# A nanobody against a Geodermatophilus DUF317 protein

Target, a DUF317 domain-containing protein from Geodermatophilus: MTSWWRRYDEPRQVEVRHDDGRWIPGLASGWTFAEGGWRCHVTYTAAVGSTFLRAVDPDHVREIAPRSARCGAP

Starting nanobody (VHH): QVQLVESGGGLAKPGGSLRLSCVATGTIFNIFTMGWYRQAPGKDRELVAEILGDGRTDYADSVKGRFTISRDDAKNAVYLQMSDLKSEDTAVYYCNILLVRRGSPYDDFYVYWGQGTRVTVSS

Modelled complex:
């Protein structure tokens, strides 16, 4: 078993909250559990030449949600 | 600022053995993993084995029971003992190290690679 406690079979498309507050598209590979709780392992590029490999708290990662259908026909 | 130097590659016969070594030098802080990857001609680089800072190991299915990864923390070294070698093990083998800076709200990881050592298994 690798360093990952819960690895996805394929990377999932996510958004990662970067240091500047932007939510940036990236890939999540899985989750590890440690003393501070679960952290999601992500790779994302914040700018040209600035690619990050991080394990982030759950409130710094989110799946890209499907569009919500909120309008009914009149 | 991390340099990795692999050694121990070479020519082996099927059924033979080789021991790969990799020594990391430079600014070594918290090690998350050290590992061995390989790339055969015309194929993508693949994980062979990795070892975590706490000593847990993981292996590719194709090498389980034949290869053993180990580390020497005093030397910042990682080893790959390869036994029962097969022609499909022919590849360039790369050492890597994954360092971590732990923090909140995230840990930062830094990956470094060696230049590779060739292993050829031929009858």
């Amino acid at each position: 078993m690798t360093s990952w406690w819960r690895r996805y079979d394929e990377p999932r498309q996510v958004e990662v909250r970067h240091d500047d507050g932007r939510w940036i598209p990236g890939l999540a590979s899985g989750w590890t559990f440690a003393e501070g709780g679960w952290r999601c392992h992500v790779t994302y590029t914040a700018a040209v030449g600035s690619t990050f490999l991080r394990a982030v708290d759950p409130d710094h990662v989110r799946e890209i949600a499907p569009r919500s259908a909120r309008c009914g026909a009149p | 600022q991390v340099q990795l130097v692999e050694s121990g590659g070479g020519l082996a016969k099927p059924g033979g053995s080789l021991r790969l070594s990799c020594v990391a030098t430079g600014t070594i802080f918290n090690i998350f993993t050290m590992g061995w990857y390989r790339q055969a001609p015309g194929k993508d680089r693949e994980l062979v084995a990795e070892i975590l800072g706490d000593g847990r190991t993981d292996y590719a299915d194709s090498v389980k029971g034949r290869f053993t990864i180990s580390r020497d923390d005093a030397k910042n070294a990682v080893y790959l003992q390869m036994s029962d070698l097969k022609s499909e093990d022919t590849a360039v083998y790369y050492c890597n190290i994954l360092l971590v800076r732990r923090g909140s709200p995230y840990d930062d990881f830094y990956v470094y690679w060696g230049q590779g050592t060739r292993v050829t298994v031929s009858s």

Numbering is sequential along each chain and follows no antibody scheme. The nanobody starts with CDR3 against the target's Leu53–Asp57 stretch and nearby Asp19, Arg39, His41 and His60, while CDR1 meets the target's Ser3 and His41. All structures and binding effects here are model predictions, not experimental results.

Each step applies several binder replacements to the working design, the best so far, and is compared with it.

## CDR3 along the target strand

Step 1, Pro105→Glu + Tyr106→Pro + Asp107→Arg, is predicted to bind far worse. Binder Tyr106 hydrogen-bonds to target Asp19 and Arg54, and binder Asp107 forms a salt bridge with target Arg39. Proline cannot supply those side-chain bonds, and arginine reverses the charge, which may be why no reliable binding mode emerges.

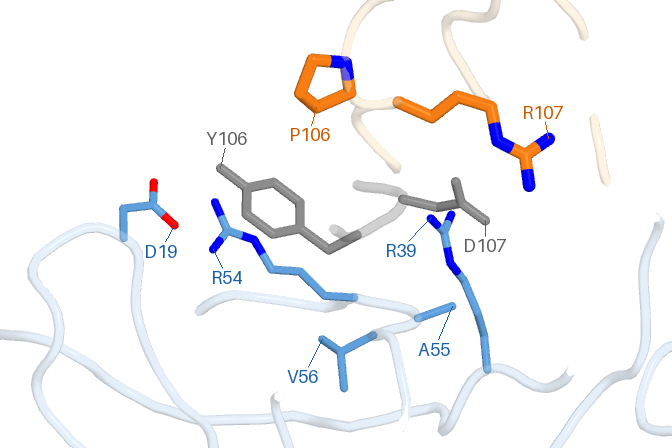
Tyr106→Pro and Asp107→Arg overlaid on the earlier pose near target Asp19, Arg39 and Arg54, with old side chains gray, new ones orange and target residues blue. In every panel, a dashed line is a polar contact in that particular model; the text goes by what most predictions agree on, which may be fewer bonds.

Step 2, Phe32→Tyr + Tyr106→Gln + Asp107→Arg, is expected to reduce affinity sharply. The variant cannot be placed with confidence. Glutamine can hydrogen-bond but lacks the ring that rests on target Arg54 and Val56, and the charge reversal beside target Arg39 is again a suspect.

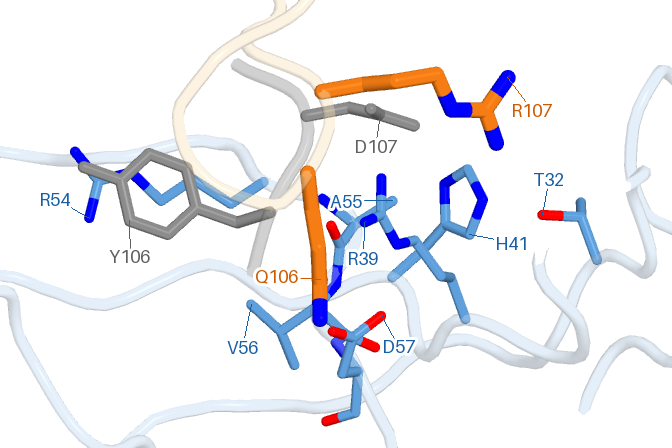
Tyr106→Gln and Asp107→Arg overlaid on the earlier pose, with target Arg39, Arg54 and Val56.

Step 3, Arg56→Pro + Ser104→Gly + Phe109→Tyr, brings a large predicted loss. Binder Phe109 sits against target His41, Leu53, Arg54 and Ala55, where an added hydroxyl may not fit. Binder Arg56 has no lasting contact, but proline could distort CDR2. With the pose uncertain, the cause stays open.

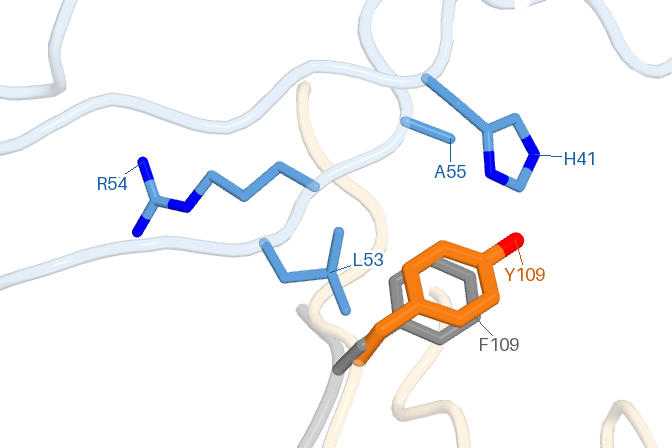
Phe109→Tyr beside target His41, Leu53, Arg54 and Ala55.

In step 4, Phe32→Tyr + Pro105→Asp, predicted binding is greatly reduced. Binder Pro105 touches target His60 and makes a backbone hydrogen bond with target Asp57, so an aspartate here could bring two acids together. The new hydroxyl at binder position 32 may also matter, and no dependable pose is available to decide.

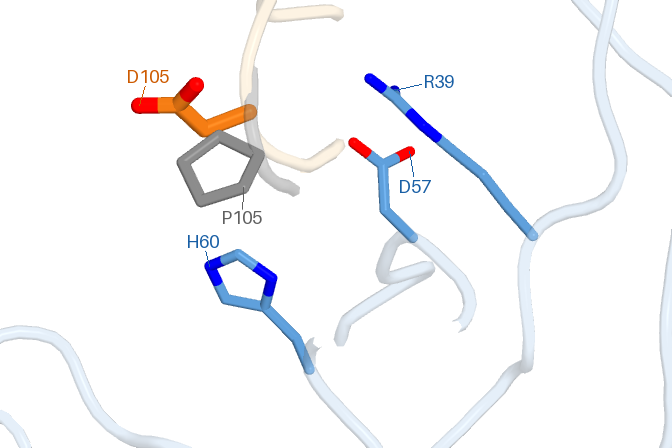
Pro105→Asp with target Arg39, Asp57 and His60.

Step 5, Phe32→Glu + Leu52→Lys + Pro105→Leu + Tyr106→Met, is predicted to bind much worse. The binder loses two aromatic rings, one against target Ser3 and His41 and one against target Arg54 and Val56. Methionine also lacks tyrosine's hydroxyl. These changes plausibly contribute to the unresolved pose.

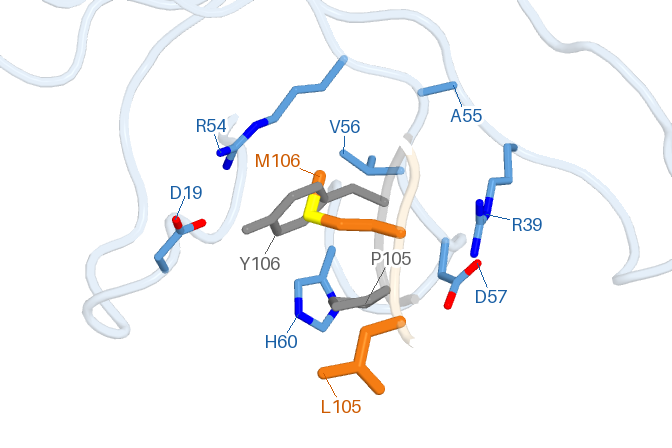
Tyr106→Met and Pro105→Leu overlaid on the earlier pose, with target Asp19, Arg54, Asp57 and His60.

Step 6, Leu52→Gln + Arg56→Leu + Asp107→Leu, gives a steep predicted loss. No convincing complex results. Neither CDR2 position has a steady contact beforehand, so suspicion falls on binder position 107. Leucine resembles aspartate in shape but cannot pair with target Arg39, suggesting that the negative charge matters.

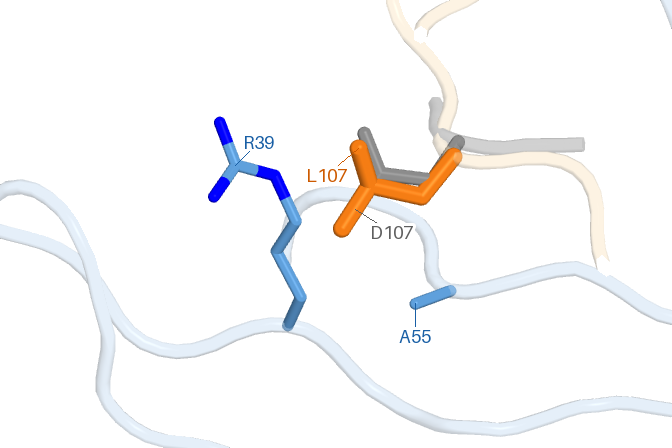
Asp107→Leu beside target Arg39 and Ala55.

Step 7, Phe32→Met + Tyr106→Leu, is expected to reduce affinity greatly. Both side chains stay hydrophobic, yet the pose becomes uncertain. Nonpolar bulk may be insufficient at binder position 106, where tyrosine both packs and hydrogen-bonds, though the CDR1 change could share the blame.

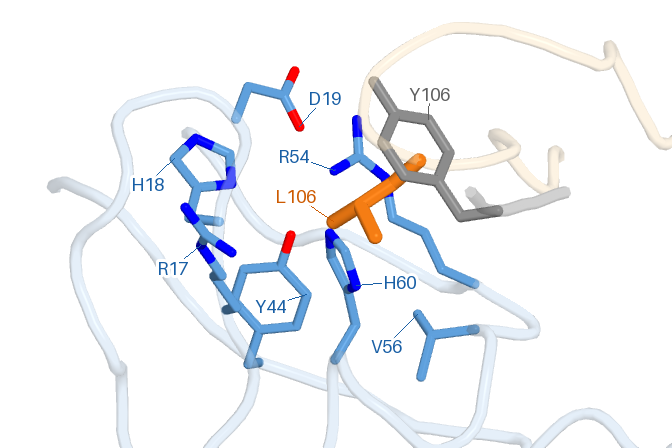
Tyr106→Leu overlaid on the earlier pose, near target Asp19, Arg54 and Val56.

## Around the target's arginines

Step 8, Thr33→Arg + Thr57→Ile + Gly103→Asp + Ser104→Asn, is predicted to bind worse. Binder Asp103 keeps glycine's backbone hydrogen bond to target Arg39, Asn104 adds a bond to the same residue, and Ile57 stays clear of the target. However, binder Arg33 now lies near target Arg7, and repulsion may outweigh the added bond.

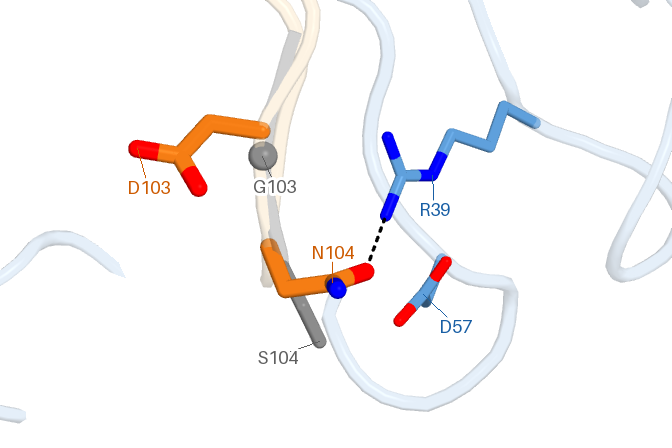
Gly103→Asp and Ser104→Asn with target Arg39 and Asp57.

With step 9, Leu98→Pro + Asp108→Ser, predicted binding falls sharply. Serine cannot keep the salt bridge from binder Asp108 to target Arg54. Binder Leu98 only grazes target Leu53, but proline at the base of CDR3 could misdirect the loop. Either might account for the lack of a credible pose.

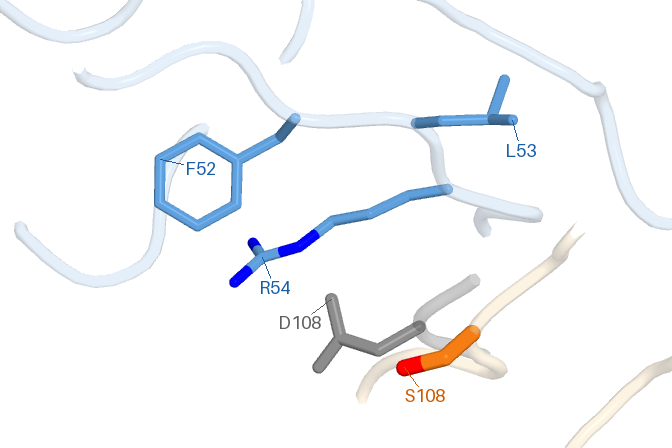
Asp108→Ser near target Phe52, Leu53 and Arg54.

Step 10, Asp58→Tyr + Ser104→Leu, is a predicted loss. Binder position 58 makes no steady contact before or after. Binder Leu104 brushes target Arg39 as serine does but no longer reaches target Asp57, and binder Asp108 stops packing on target Arg54. These small shifts do not clearly explain the result.

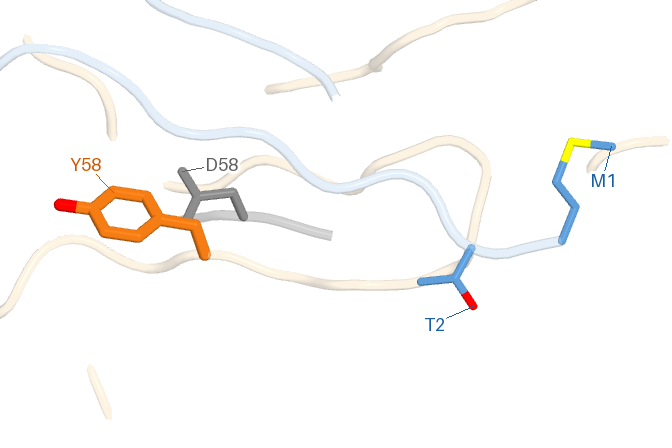
Asp58→Tyr, with target Met1 and Thr2.

Step 11, Ser104→Ala + Tyr106→Arg, is expected to reduce affinity. Binder Arg106 forms a salt bridge with target Asp19 and still lies against target Arg54 and Val56, while binder Ala104 just reaches target Arg39. Binder Leu52 and Asp107 gain packing, and Asp108 loses some. A likely cost is the new positive charge beside target Arg54: a salt bridge has to be judged together with its neighbours.

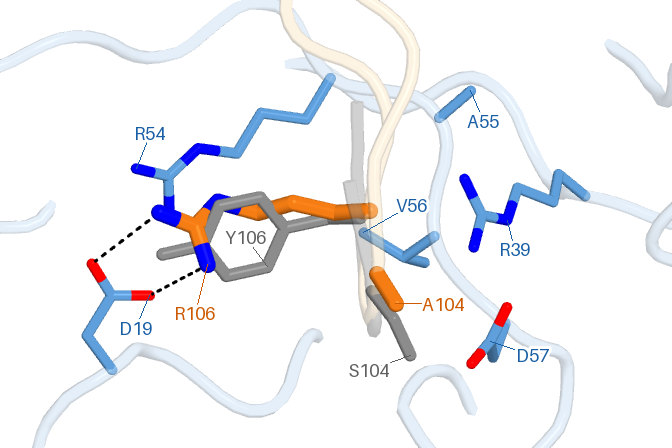
Tyr106→Arg and Ser104→Ala among target Asp19, Arg39, Arg54 and Val56.

## The His41–Leu53 patch and its neighbours

Step 12, Tyr106→Thr + Phe109→Val, is predicted to bind far worse. Two large rings give way to short, β-branched side chains, and the binding mode becomes unreliable. Threonine probably cannot span tyrosine's contacts, and valine may be too short to cover target His41 and Leu53.

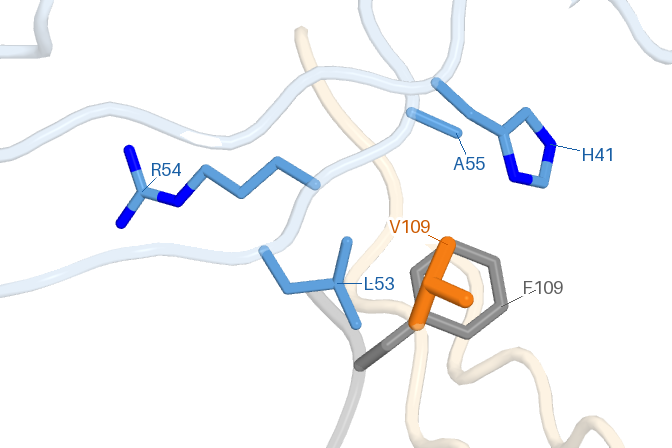
Phe109→Val against target His41, Leu53, Arg54 and Ala55.

Step 13, Glu50→Thr + Asp58→Gln + Gly103→Lys + Asp108→Trp, produces a large predicted loss. Three binder acids disappear, including the partner of target Arg54, and a lysine arrives where the binder backbone meets target Arg39. No trustworthy pose remains, perhaps because this charge shift suits an arginine-rich surface poorly.

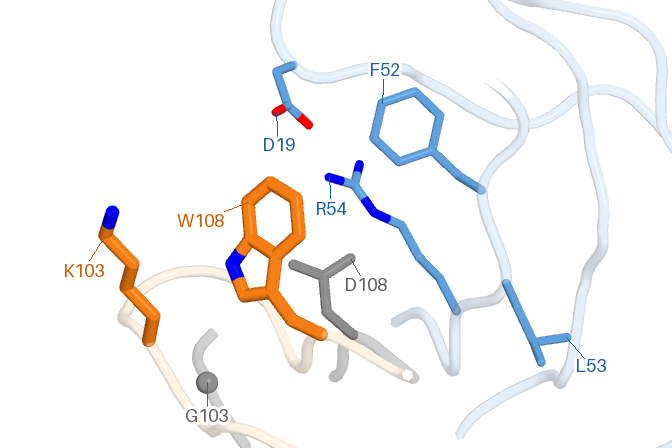
Asp108→Trp and Gly103→Lys overlaid on the earlier pose, with target Asp19, Leu53 and Arg54.

Step 14, Leu52→Gln + Pro105→Ser + Phe109→Leu + Val111→Asn, is predicted to bind better and becomes the working design. Binder Leu109 keeps phenylalanine's packing on target His41, Leu53, Arg54 and Ala55, and its backbone bond to Leu53, so a ring appears unnecessary here. Binder Gln52 lightly touches target Ser3 and Trp5, and binder Asn111 grazes target Leu53. Binder Ser105 gives up proline's backbone bond to target Asp57 and its packing on His60.

Contacts also shift elsewhere. Binder Phe32 reaches target Thr32, and binder Tyr37 and Glu50 hydrogen-bond to target Arg7 and Trp5, respectively. Binder Tyr106 leaves target Asp19, and binder Asp108 no longer packs on target Arg54. The gain may reflect closer engagement of the target's N-terminal strand, but no single replacement can be credited.

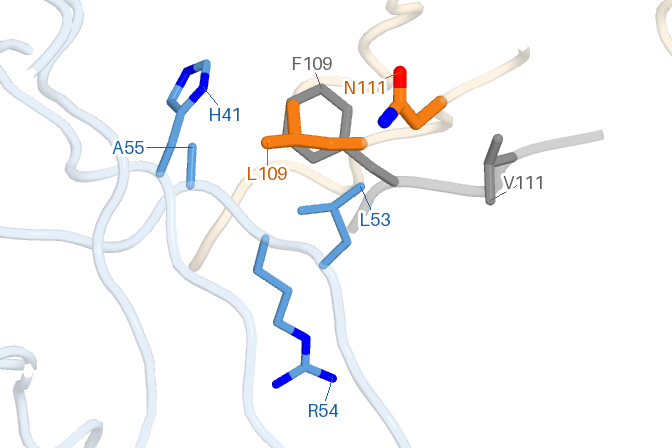
Phe109→Leu and Val111→Asn with target His41, Leu53, Arg54 and Ala55.

## The target's N-terminal segment

Step 15, Phe32→Ile + Glu50→Asp + Leu98→Tyr, is expected to enhance affinity, and all three replacements carry forward. Binder Leu98 only skims target His41 and Leu53, whereas Tyr98 packs on target Trp5 and His41 and hydrogen-bonds to the histidine. Binder Ile32 keeps contact with target Trp5 and Thr32 but leaves His41, possibly making room for the tyrosine.

Binder Asp50 retains glutamate's salt bridge to target Arg7 while losing the bond to target Trp5. Binder Asp58 now pairs with that arginine too, as binder Tyr37 lets go. Added ring packing and better charge pairing may both contribute.

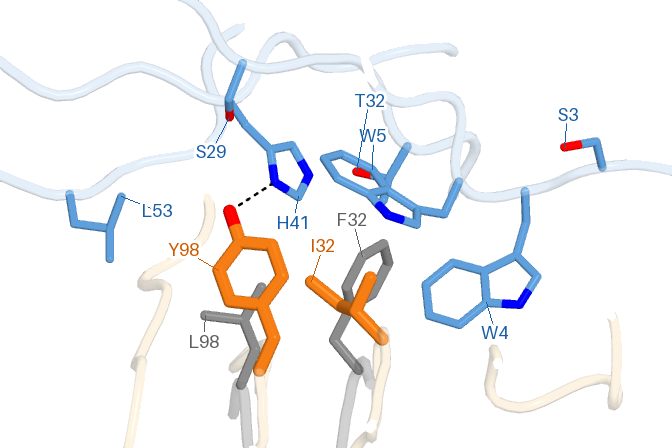
Phe32→Ile and Leu98→Tyr among target Trp5, Thr32, His41 and Leu53.

In step 16, Asn30→Glu + Asp54→Gly, predicted binding is improved, and the pair joins the working design. Binder Asn30 has no steady contact, but the longer glutamate packs on target Met1 and Thr2 and hydrogen-bonds to the threonine's side chain and backbone. Binder Gly54 loses aspartate's packing on target Trp4. The new CDR1 contacts are the likelier benefit, although glycine could also relax CDR2.

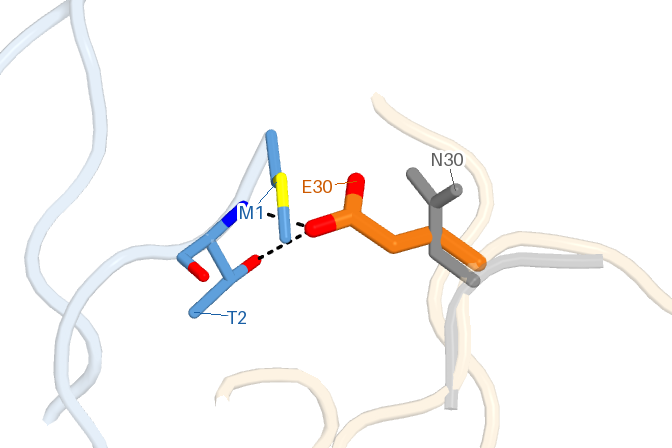
Asn30→Glu beside target Met1 and Thr2.

Step 17, Arg102→Tyr + Asp108→Glu + Leu109→Arg, is predicted to bind much worse. Binder Arg102 rests on target Met1, and binder Asp108 by now only brushes target Leu53. The main suspect is binder Arg109, which would put a positive charge in the patch between target His41, Leu53 and Arg54. The variant has no settled pose to confirm this.

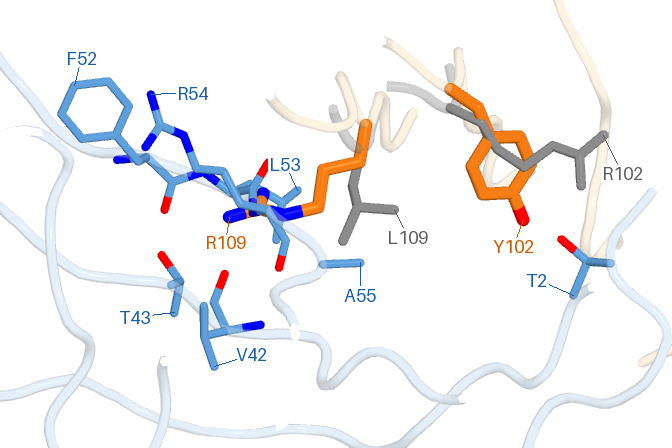
Leu109→Arg and Arg102→Tyr overlaid on the earlier pose, with target Thr2, Leu53, Arg54 and Ala55.

## What the target wants from a binder

The best design comes from step 16 and combines the replacements of steps 14, 15 and 16. It is predicted to bind far better than the starting nanobody, with a confidently modelled interface.

Final sequence: QVQLVESGGGLAKPGGSLRLSCVATGTIFEIITMGWYRQAPGKDRELVADIQGGGRTDYADSVKGRFTISRDDAKNAVYLQMSDLKSEDTAVYYCNIYLVRRGSSYDDLYNYWGQGTRVTVSS

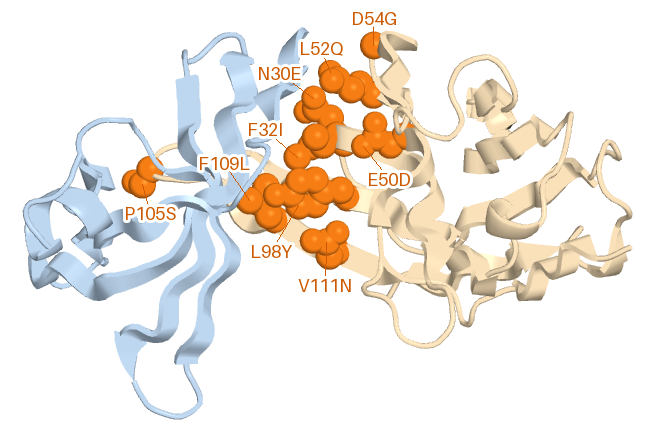
The final complex, with the target pale blue, the binder pale orange and side chains that differ from the start as orange spheres.

The predictions favor a CDR3 whose backbone pairs with target Leu53 and Ala55, through binder positions 109 and 107, and meets target Arg39 through Gly103 and Ser104. Along this loop they favor tyrosine at 106 against target Arg54, aspartate at 107 opposite target Arg39, and a nonpolar leucine at 109 on the His41–Leu53 patch.

Toward the target's N-terminus, they favor binder Tyr98 and Ile32 packing on target Trp5, with binder Gln52 bonding to its backbone. Binder acids at 50 and 58 pair with target Arg7, while binder Glu30 holds target Met1 and Thr2 and binder Arg102 also rests on Met1.

The predictions disfavor positive charge near target Arg7, Arg39 or Arg54. Every variant that replaces binder Tyr106, Asp107 or Asp108 is a predicted loss, as are those with tyrosine, valine or arginine at 109. Because no replacement is tested alone, these preferences are inferences from combinations.